Q: What is the target, and where is its site?

A: It is an Acidobacteriota protein containing an RNA polymerase sigma-70 region 4 domain. The site is a mostly helical surface, with hydrophobic side chains set among polar and charged ones. Every structure and binding effect here is a computational prediction, not a measurement.

Q: The target sequence is: MTAAPKMQREGRATWPDDRLVAACLKRDQQAWSALIDKYKNLIFSIPMKLGLYDDAADIFQAVCLDLLNDLPRLRESRALPKWLMQTCYHKCLQVRRKAEKQVPLNEENTEAASDSGDSSTLPDDMLVQLEKEQAVRNALSELSPRCEQMVCMLFFENPPRPYEEIAKELGLATGSIGFIRGRCLEKLKQHLENMGF

The starting nanobody is: QVQLVESGGGLVQAGGSLRLSCTASGRTDSIFFTAWFRQAPGKEREFLATVFPSDGSTYYMDSVKGRFTISRDKGKNTVYLQMDSLKPEDTAVYYCTALSILTTVKQYWGQGTQVTVSS

A model of the two together, with the target as the first chain:
């Protein structure tokens, strides 16, 4: 009877990108779902940061379709996160450009469009921020499920959950939450440092 | 291969609450996120909130943050939109949509449910 603890992280969400991509190329549906799930927040956050709320779901779908079609041409799995970011950003610009054509322009509005420039390349500061955000998500996935859930409830939910609710959800004593949080954050910090953050 | 049905709409007074449901059928195991949109008369469809079923991640449009809450019933095919502090400008047809991954990515829409907020 071999260990079942890995079953709590079942699915392919914890696989490295090269393994996920290889399985996707062999038409493994669960690997496809895991790959998209791993990067869903990276992809979705870009139109949200650009204020394209109404288009975010359509942009997300379009990026996923491009990935499906272009995955065999991706030379290195290490290029996947940047490819996703650039593809998504490009689609955001297309949406923004289409919306601008539907609104009559006047002289004041034209200089704003010129200042943004028609760069299809993701700005460096946005790239750095997106990379940091994804590194945090990757580091969270390396934590135990309990630590990941606790960190999410404390720092990523809005509003943050009080310790009593966290204790109830995780089956812990309320008085232990502060100690366990500290251990979870130290492990998170260590994973981020191992990634060079 | 996915069908979505919204329910829970109706007439409510300003300041009131409604809870919308989006129930999925068919290949529901392939759904990787669900979102709520609305369309008021004479306006374009607008995004409200989304949830990813794998980890429960949510995003909200700023205008409804704090008043609307998206949630998912564990182990069920249903996503909810709890709408509190309703205003007449919330009057619209509310739609749920889902993205499904099988051999490709497909988007599915429900038929919509009417919400009317009287002043």
């Amino acid at each position: 009877m071999t260990a079942a603890p890995k079953m709590q992280r079942e699915g392919r969400a914890t696989w490295p990108d090269d393994r996920l991509v290889a399985a996707c190329l062999k038409r493994d549906q669960q690997a496809w779902s895991a790959l998209i799930d791993k990067y869903k927040n990276l992809i979705f956050s870009i139109p949200m940061k650009l204020g394209l709320y109404d288009d975010a779901a359509d942009i997300f779908q379009a990026v996923c379709l491009d990935l499906l079609n272009d995955l065999p041409r991706l030379r290195e799995s290490r290029a996947l996160p940047k490819w996703l970011m650039q593809t998504c950003y490009h689609k955001c610009l297309q949406v923004r450009r289409k919306a601008e054509k539907q609104v009559p322009l006047n002289e004041e509005n034209t200089e704003a469009a010129s200042d943004s420039g028609d760069s299809s390349t993701l700005p460096d500061d946005m790239l750095v921020q997106l990379e940091k955000e994804q590194a945090v998500r990757n580091a969270l996935s390396e934590l135990s499920p309990r630590c990941e859930q606790m960190v999410c409830m404390l720092f990523f939910e809005n509003p943050p959950r009080p310790y009593e609710e966290i204790a109830k959800e995780l089956g812990l004593a309320t008085g232990s939450i502060g100690f366990i949080r500290g251990r979870c954050l130290e492990k998170l910090k260590q994973h981020l440092e191992n990634m060079g953050f | 291969q996915v069908q979505l049905v919204e329910s829970g709409g109706g007439l409510v007074q300003a300041g009131g609450s409604l809870r919308l449901s989006c129930t999925a059928s068919g290949r529901t195991d392939s759904i990787f996120f669900t979102a709520w949109f609305r369309q008021a008369p004479g306006k374009e469809r607008e995004f409200l909130a989304t949830v990813f079923p794998s980890d429960g991640s949510t995003y909200y449009m700023d205008s409804v943050k704090g008043r609307f809450t998206i949630s998912r019933d564990k182990g069920k095919n249903t996503v909810y939109l709890q709408m509190d502090s309703l205003k007449p400008e919330d009057t619209a047809v509310y739609y749920c949509t889902a993205l499904s991954i099988l051999t490709t990515v497909k988007q599915y829409w429900g038929q919509g449910t009417q919400v009317t907020v009287s002043s």

Numbering runs sequentially along each chain, without an antibody scheme. Each trial mutates the binder's best design so far, the incumbent. Is S57->V predicted to weaken or strengthen the association?

A: It strengthens it greatly and becomes the incumbent. In CDR2, serine grazes target K40 and N41, and valine only grazes N41 and F156. Nearby, binder Y60 gains packing and a hydrogen bond at target N158, while binder E46 no longer crowds the like-charged target D54. The benefit may therefore be indirect.

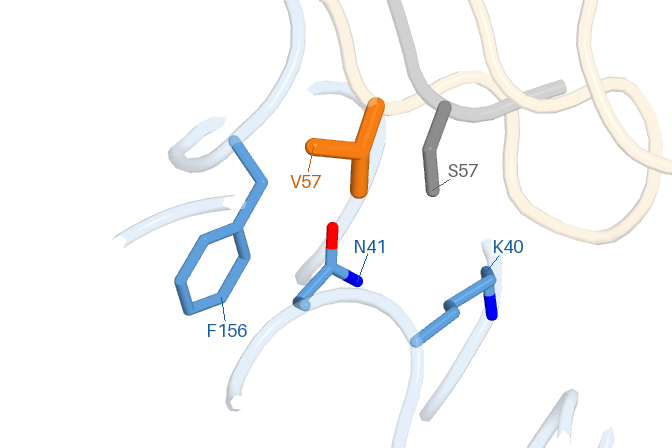
S57->V beside target K40, N41 and F156, with the old side chain gray, the new one orange and target residues blue. Only one of the repeated predictions is pictured each time, with dashes for its possible hydrogen bonds; some don't hold up in repeat predictions, and the text doesn't count them.

Q: Is L102->G expected to bind more tightly or more loosely?

A: Much more loosely. This CDR3 position loses its backbone hydrogen bond to target Q29, and binder Y60 leaves target N158. Glycine could form the same bond, so added loop flexibility may be responsible.

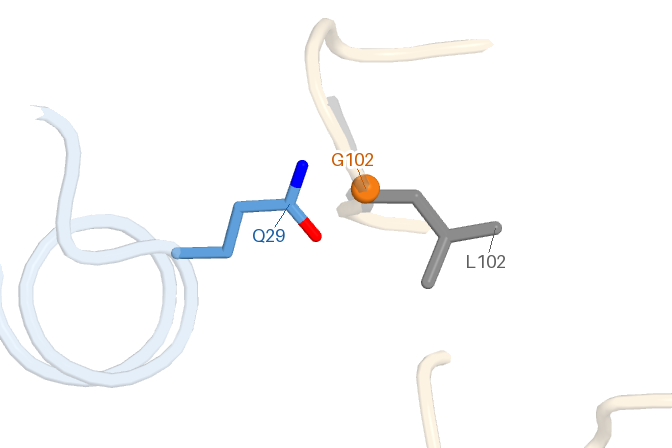
L102->G beside target Q29.

Q: Is F52->K/D55->G/I101->G likely to strengthen binding?

A: No, it probably weakens it severely, and no reliable pose emerges. In the incumbent, F52 lies against target K40 and F44, D55 forms a salt bridge with K40, and I101 covers target W32 and I36. The mutations remove hydrophobic surface and put a positive charge near K40, but their effects cannot be separated.

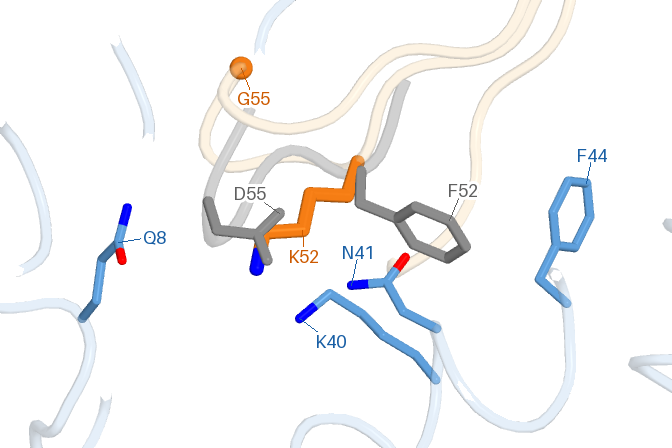
F52->K/D55->G laid onto the earlier pose, with target K40, N41 and F44.

Q: How would you describe the predicted impact of S54->R/V57->T/Y59->E?

A: Strongly negative, with no dependable placement of the binder. Of these CDR2 residues, V57 makes little contact, S54 hydrogen-bonds to target D37 and K40, and Y59 bonds to target N41 while covering F44 and M48. Arginine may be too large, and glutamate seems poorly suited to that hydrophobic patch.

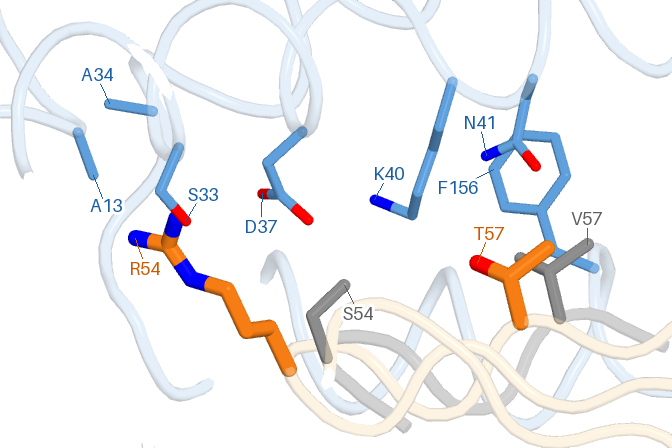
S54->R/V57->T near target D37, K40 and N41.

Q: Does V57->L/T58->K/V105->L gain or lose predicted affinity?

A: It loses a great deal, and its pose is uncertain. Before mutation, V57 skims the surface, T58 hydrogen-bonds to the backbone of target N158, and V105 in CDR3 sits against target Q61, C64 and L65. All three side chains grow, so crowding is possible.

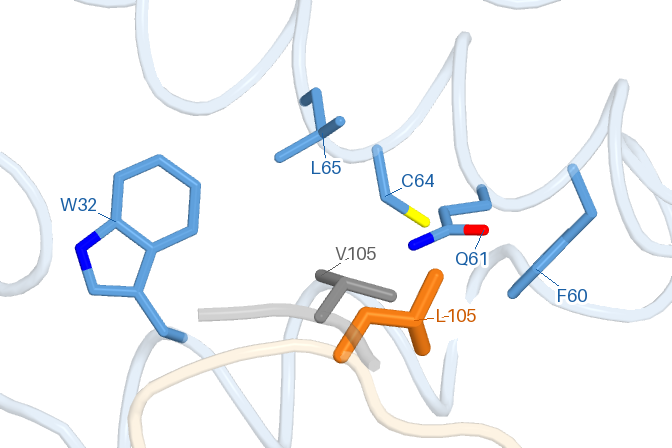
V105->L near target Q61, C64 and L65.

Q: Does T34->M/T103->S/Q107->R weaken or strengthen the modelled association?

A: It strengthens it, and all three mutations are carried forward. In CDR3, glutamine 107 only brushes the target, whereas arginine forms a salt bridge with target D58 and rests against Q61. Position 34 in CDR1 has no consistent contact either way, and position 103 loses a backbone bond to target Q29. The charge pair is a plausible cause, though it is not isolated.

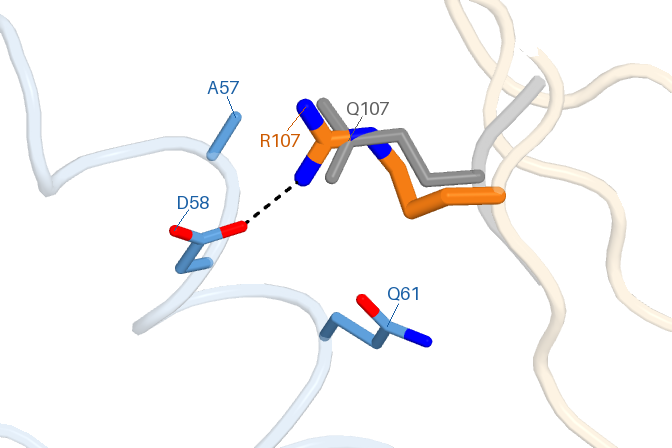
Q107->R with target A57, D58 and Q61.

Q: Is Y59->S/L99->P/S103->A a tighter or looser binder in the predictions?

A: Far looser. Serine 59 loses tyrosine's bond to target N41 and its packing on F44 and M48. Proline 99 in CDR3 keeps target Q61 but loses F60, and position 103 loses its faint contacts. Binder V105 also leaves target C64 and L65. Reduced hydrophobic coverage probably contributes.

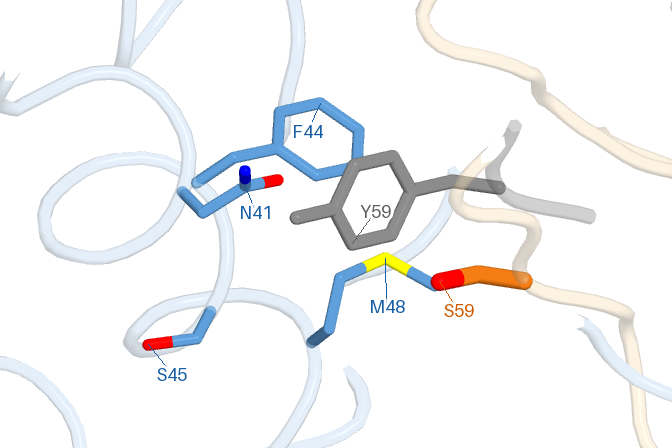
Y59->S with target N41, F44, S45 and M48.

Q: Is F52->Y/S103->P/R107->H likely to improve binding?

A: No, the prediction is much weaker, and the pose shifts. Tyrosine 52 keeps target F44 but loses K40 and F60, perhaps because its hydroxyl fits poorly. Proline 103 has no lasting contact, and histidine 107 reduces the salt bridge with target D58 to a hydrogen bond.

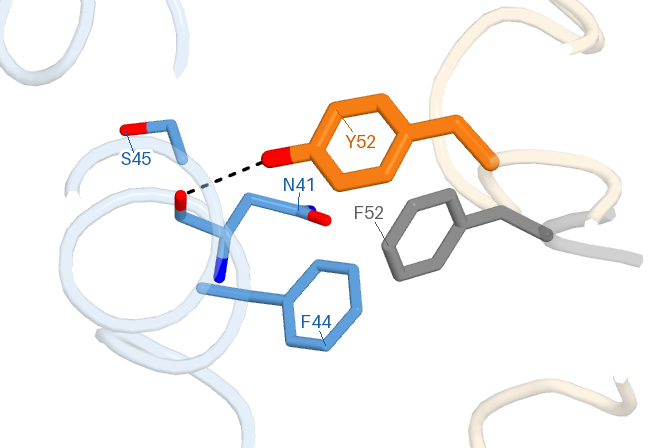
F52->Y near target N41, F44 and S45, with the old binder laid onto the new pose.

Q: What impact is expected from F52->Q/Y59->I/L99->F?

A: A strongly negative one, without a trustworthy pose. Both aromatic rings that CDR2 sets against target F44 disappear, while a bulkier residue replaces the leucine on target F60 and Q61. Any of these could disrupt the fit.

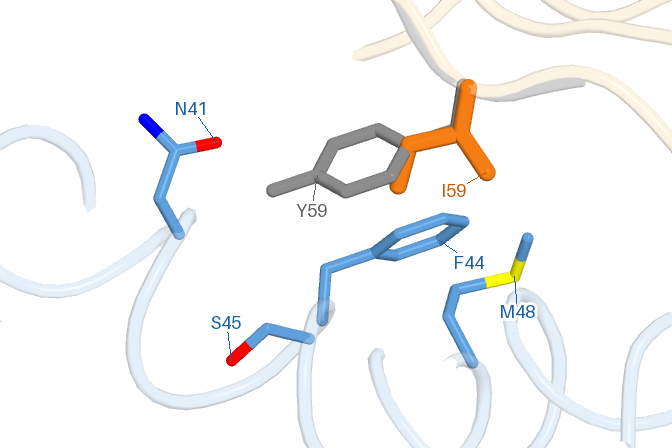
Y59->I laid onto the earlier pose, with target N41, F44, S45 and M48.

Q: Does S54->L gain or lose computed affinity?

A: It loses heavily. Serine hydrogen-bonds to target D37, whereas leucine merely grazes D37 and R9. As a lone mutation, it suggests that this spot favors a small hydrogen-bond donor.

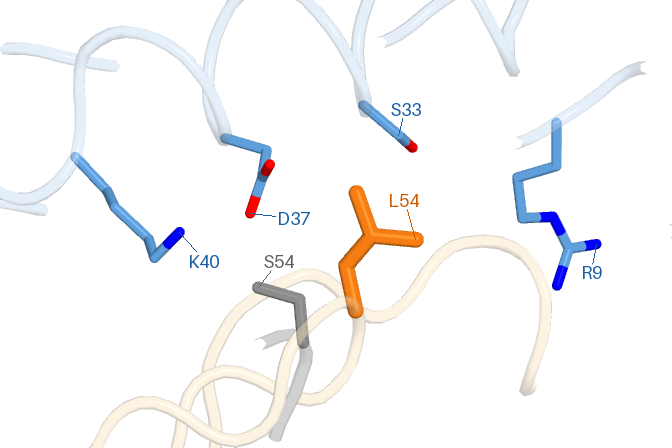
S54->L near target R9, D37 and K40.

Q: Is S54->D/Y59->D/I101->F predicted to weaken or strengthen the association?

A: It weakens it greatly. Aspartate 54 replaces the bond to target D37 with a likely charge repulsion. Aspartate 59 loses the bond to target N41 and scarcely reaches F44 and M48. Phenylalanine 101 keeps target W32 and trades I36 for L68, but its own effect is unresolved.

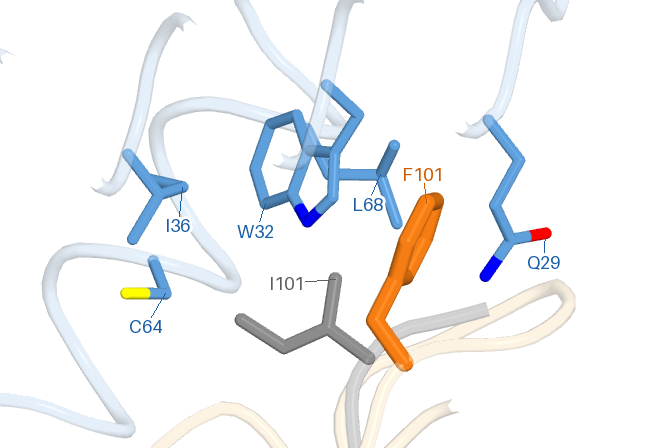
I101->F with target W32, I36 and L68.

Q: Should F33->L/V105->L/R107->I bind more tightly or more loosely?

A: Much more loosely, as modelled. Position 33 in CDR1 moves from target A57 and F60 to F44, while leucine 105 keeps valine's contacts. Isoleucine 107 still touches target Q61 but cannot pair with D58, which may explain part of the loss.

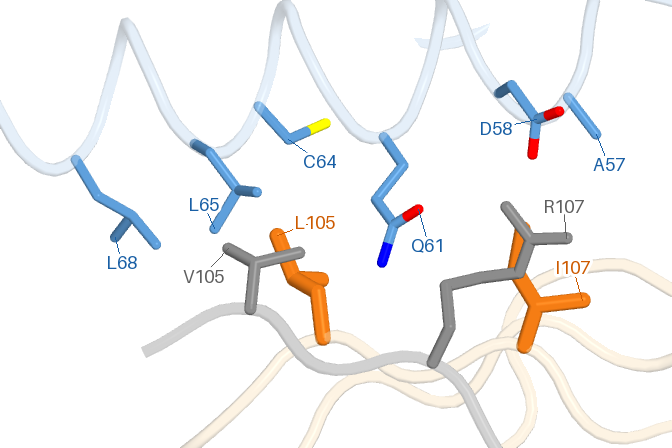
V105->L/R107->I with target D58, Q61, C64 and L65.

Q: Is F33->M likely to strengthen binding?

A: No, it is probably neutral, so the incumbent stays. Methionine keeps target A57 and exchanges F60 for F44. A flexible hydrophobic chain apparently can stand in for the ring.

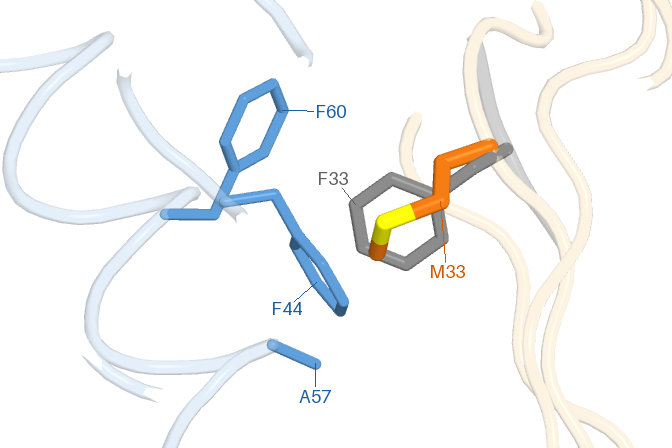
F33->M with target F44, A57 and F60.

Q: What is the predicted impact of I101->L/S103->R/K106->S?

A: Negligible, and it is not kept. Leucine 101 retains target I36 and swaps packing on W32 for backbone bonds to Q29 and W32. Arginine 103 also bonds to Q29 through the backbone, and position 106 only skims target Q61 either way. This stretch of CDR3 seems adaptable.

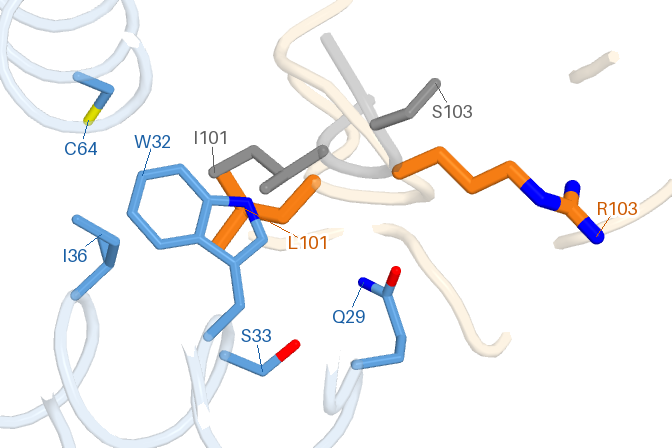
I101->L/S103->R near target Q29, W32 and I36.

Q: Does L102->G gain or lose predicted affinity on the present incumbent?

A: Neither; affinity is about conserved, and the incumbent stays. Leucine now only brushes target Q29 and W32, and glycine brushes Q29. The backbone bond lost when this mutation was tried earlier is already absent, so its cost seems to depend on the surrounding loop.

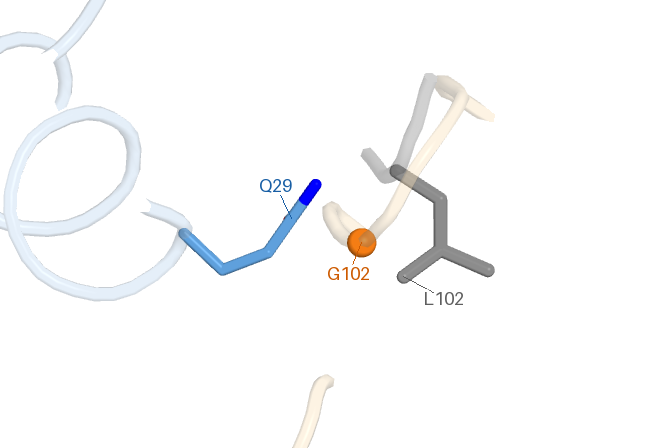
L102->G next to target Q29.

Q: Does F32->I/I101->F/L102->F weaken or strengthen the computed association?

A: It strengthens it and becomes the incumbent. Isoleucine 32 in CDR1 keeps target I36 and F60 but withdraws from D37 and K40. Phenylalanine 101 retains target W32 and I36, reaches L68 and makes a backbone bond to Q29, against which phenylalanine 102 now packs. Binder V105 loses a backbone bond to target Q61. Fuller packing may explain the gain, but no single mutation can be credited.

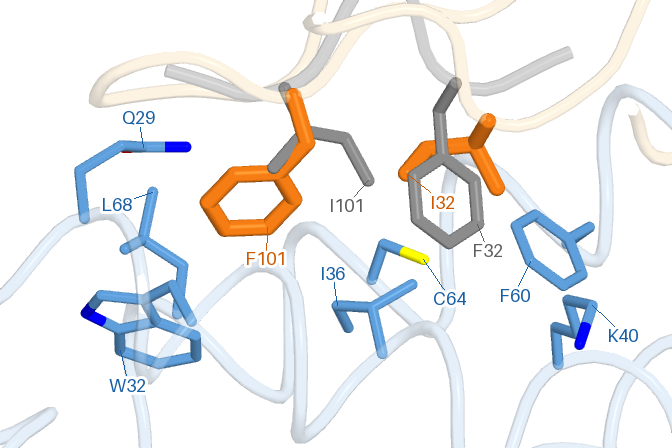
I101->F/F32->I with target Q29, W32, I36, F60 and L68.

Q: Which design is best overall?

A: That last variant, predicted to bind far better than the start. It carries F32->I/T34->M/S57->V/I101->F/L102->F/T103->S/Q107->R.

Its sequence is: QVQLVESGGGLVQAGGSLRLSCTASGRTDSIIFMAWFRQAPGKEREFLATVFPSDGVTYYMDSVKGRFTISRDKGKNTVYLQMDSLKPEDTAVYYCTALSFFSTVKRYWGQGTQVTVSS

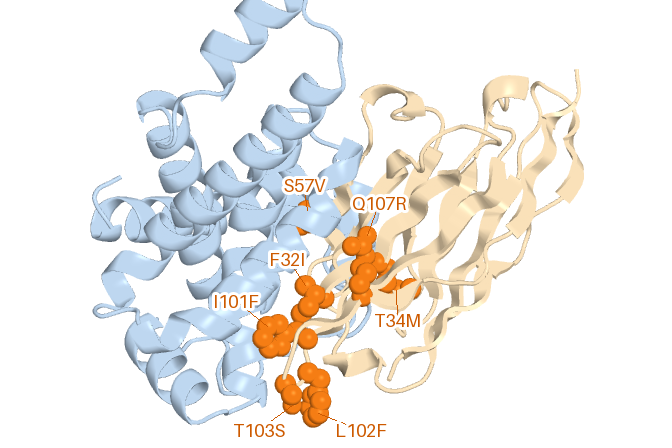
The final complex, with the target pale blue, the binder pale orange and side chains that differ from the start as orange spheres.

Q: What does this target want from a binder?

A: The predictions favor hydrophobic coverage bordered by matched polar groups. In CDR2, binder F52 and Y59 cover the patch around target F44, S54 bonds to D37, and D55 pairs with K40. Valine is favored over serine at binder position 57. Binder I32, F33, L99, F101 and V105 cover the surface spanning target W32, I36, F60, C64 and L68, while R107 supplies a positive charge for D58. Framework residues F47 and D62 meet target Y53.

Methionine is tolerated at binder position 33, and positions 101 to 103 allow some variety, depending on context. The predictions disfavor leucine at 54. They also argue against an acid there, replacing F52 or Y59, and removing the charge at 107, although those changes appear only alongside other mutations.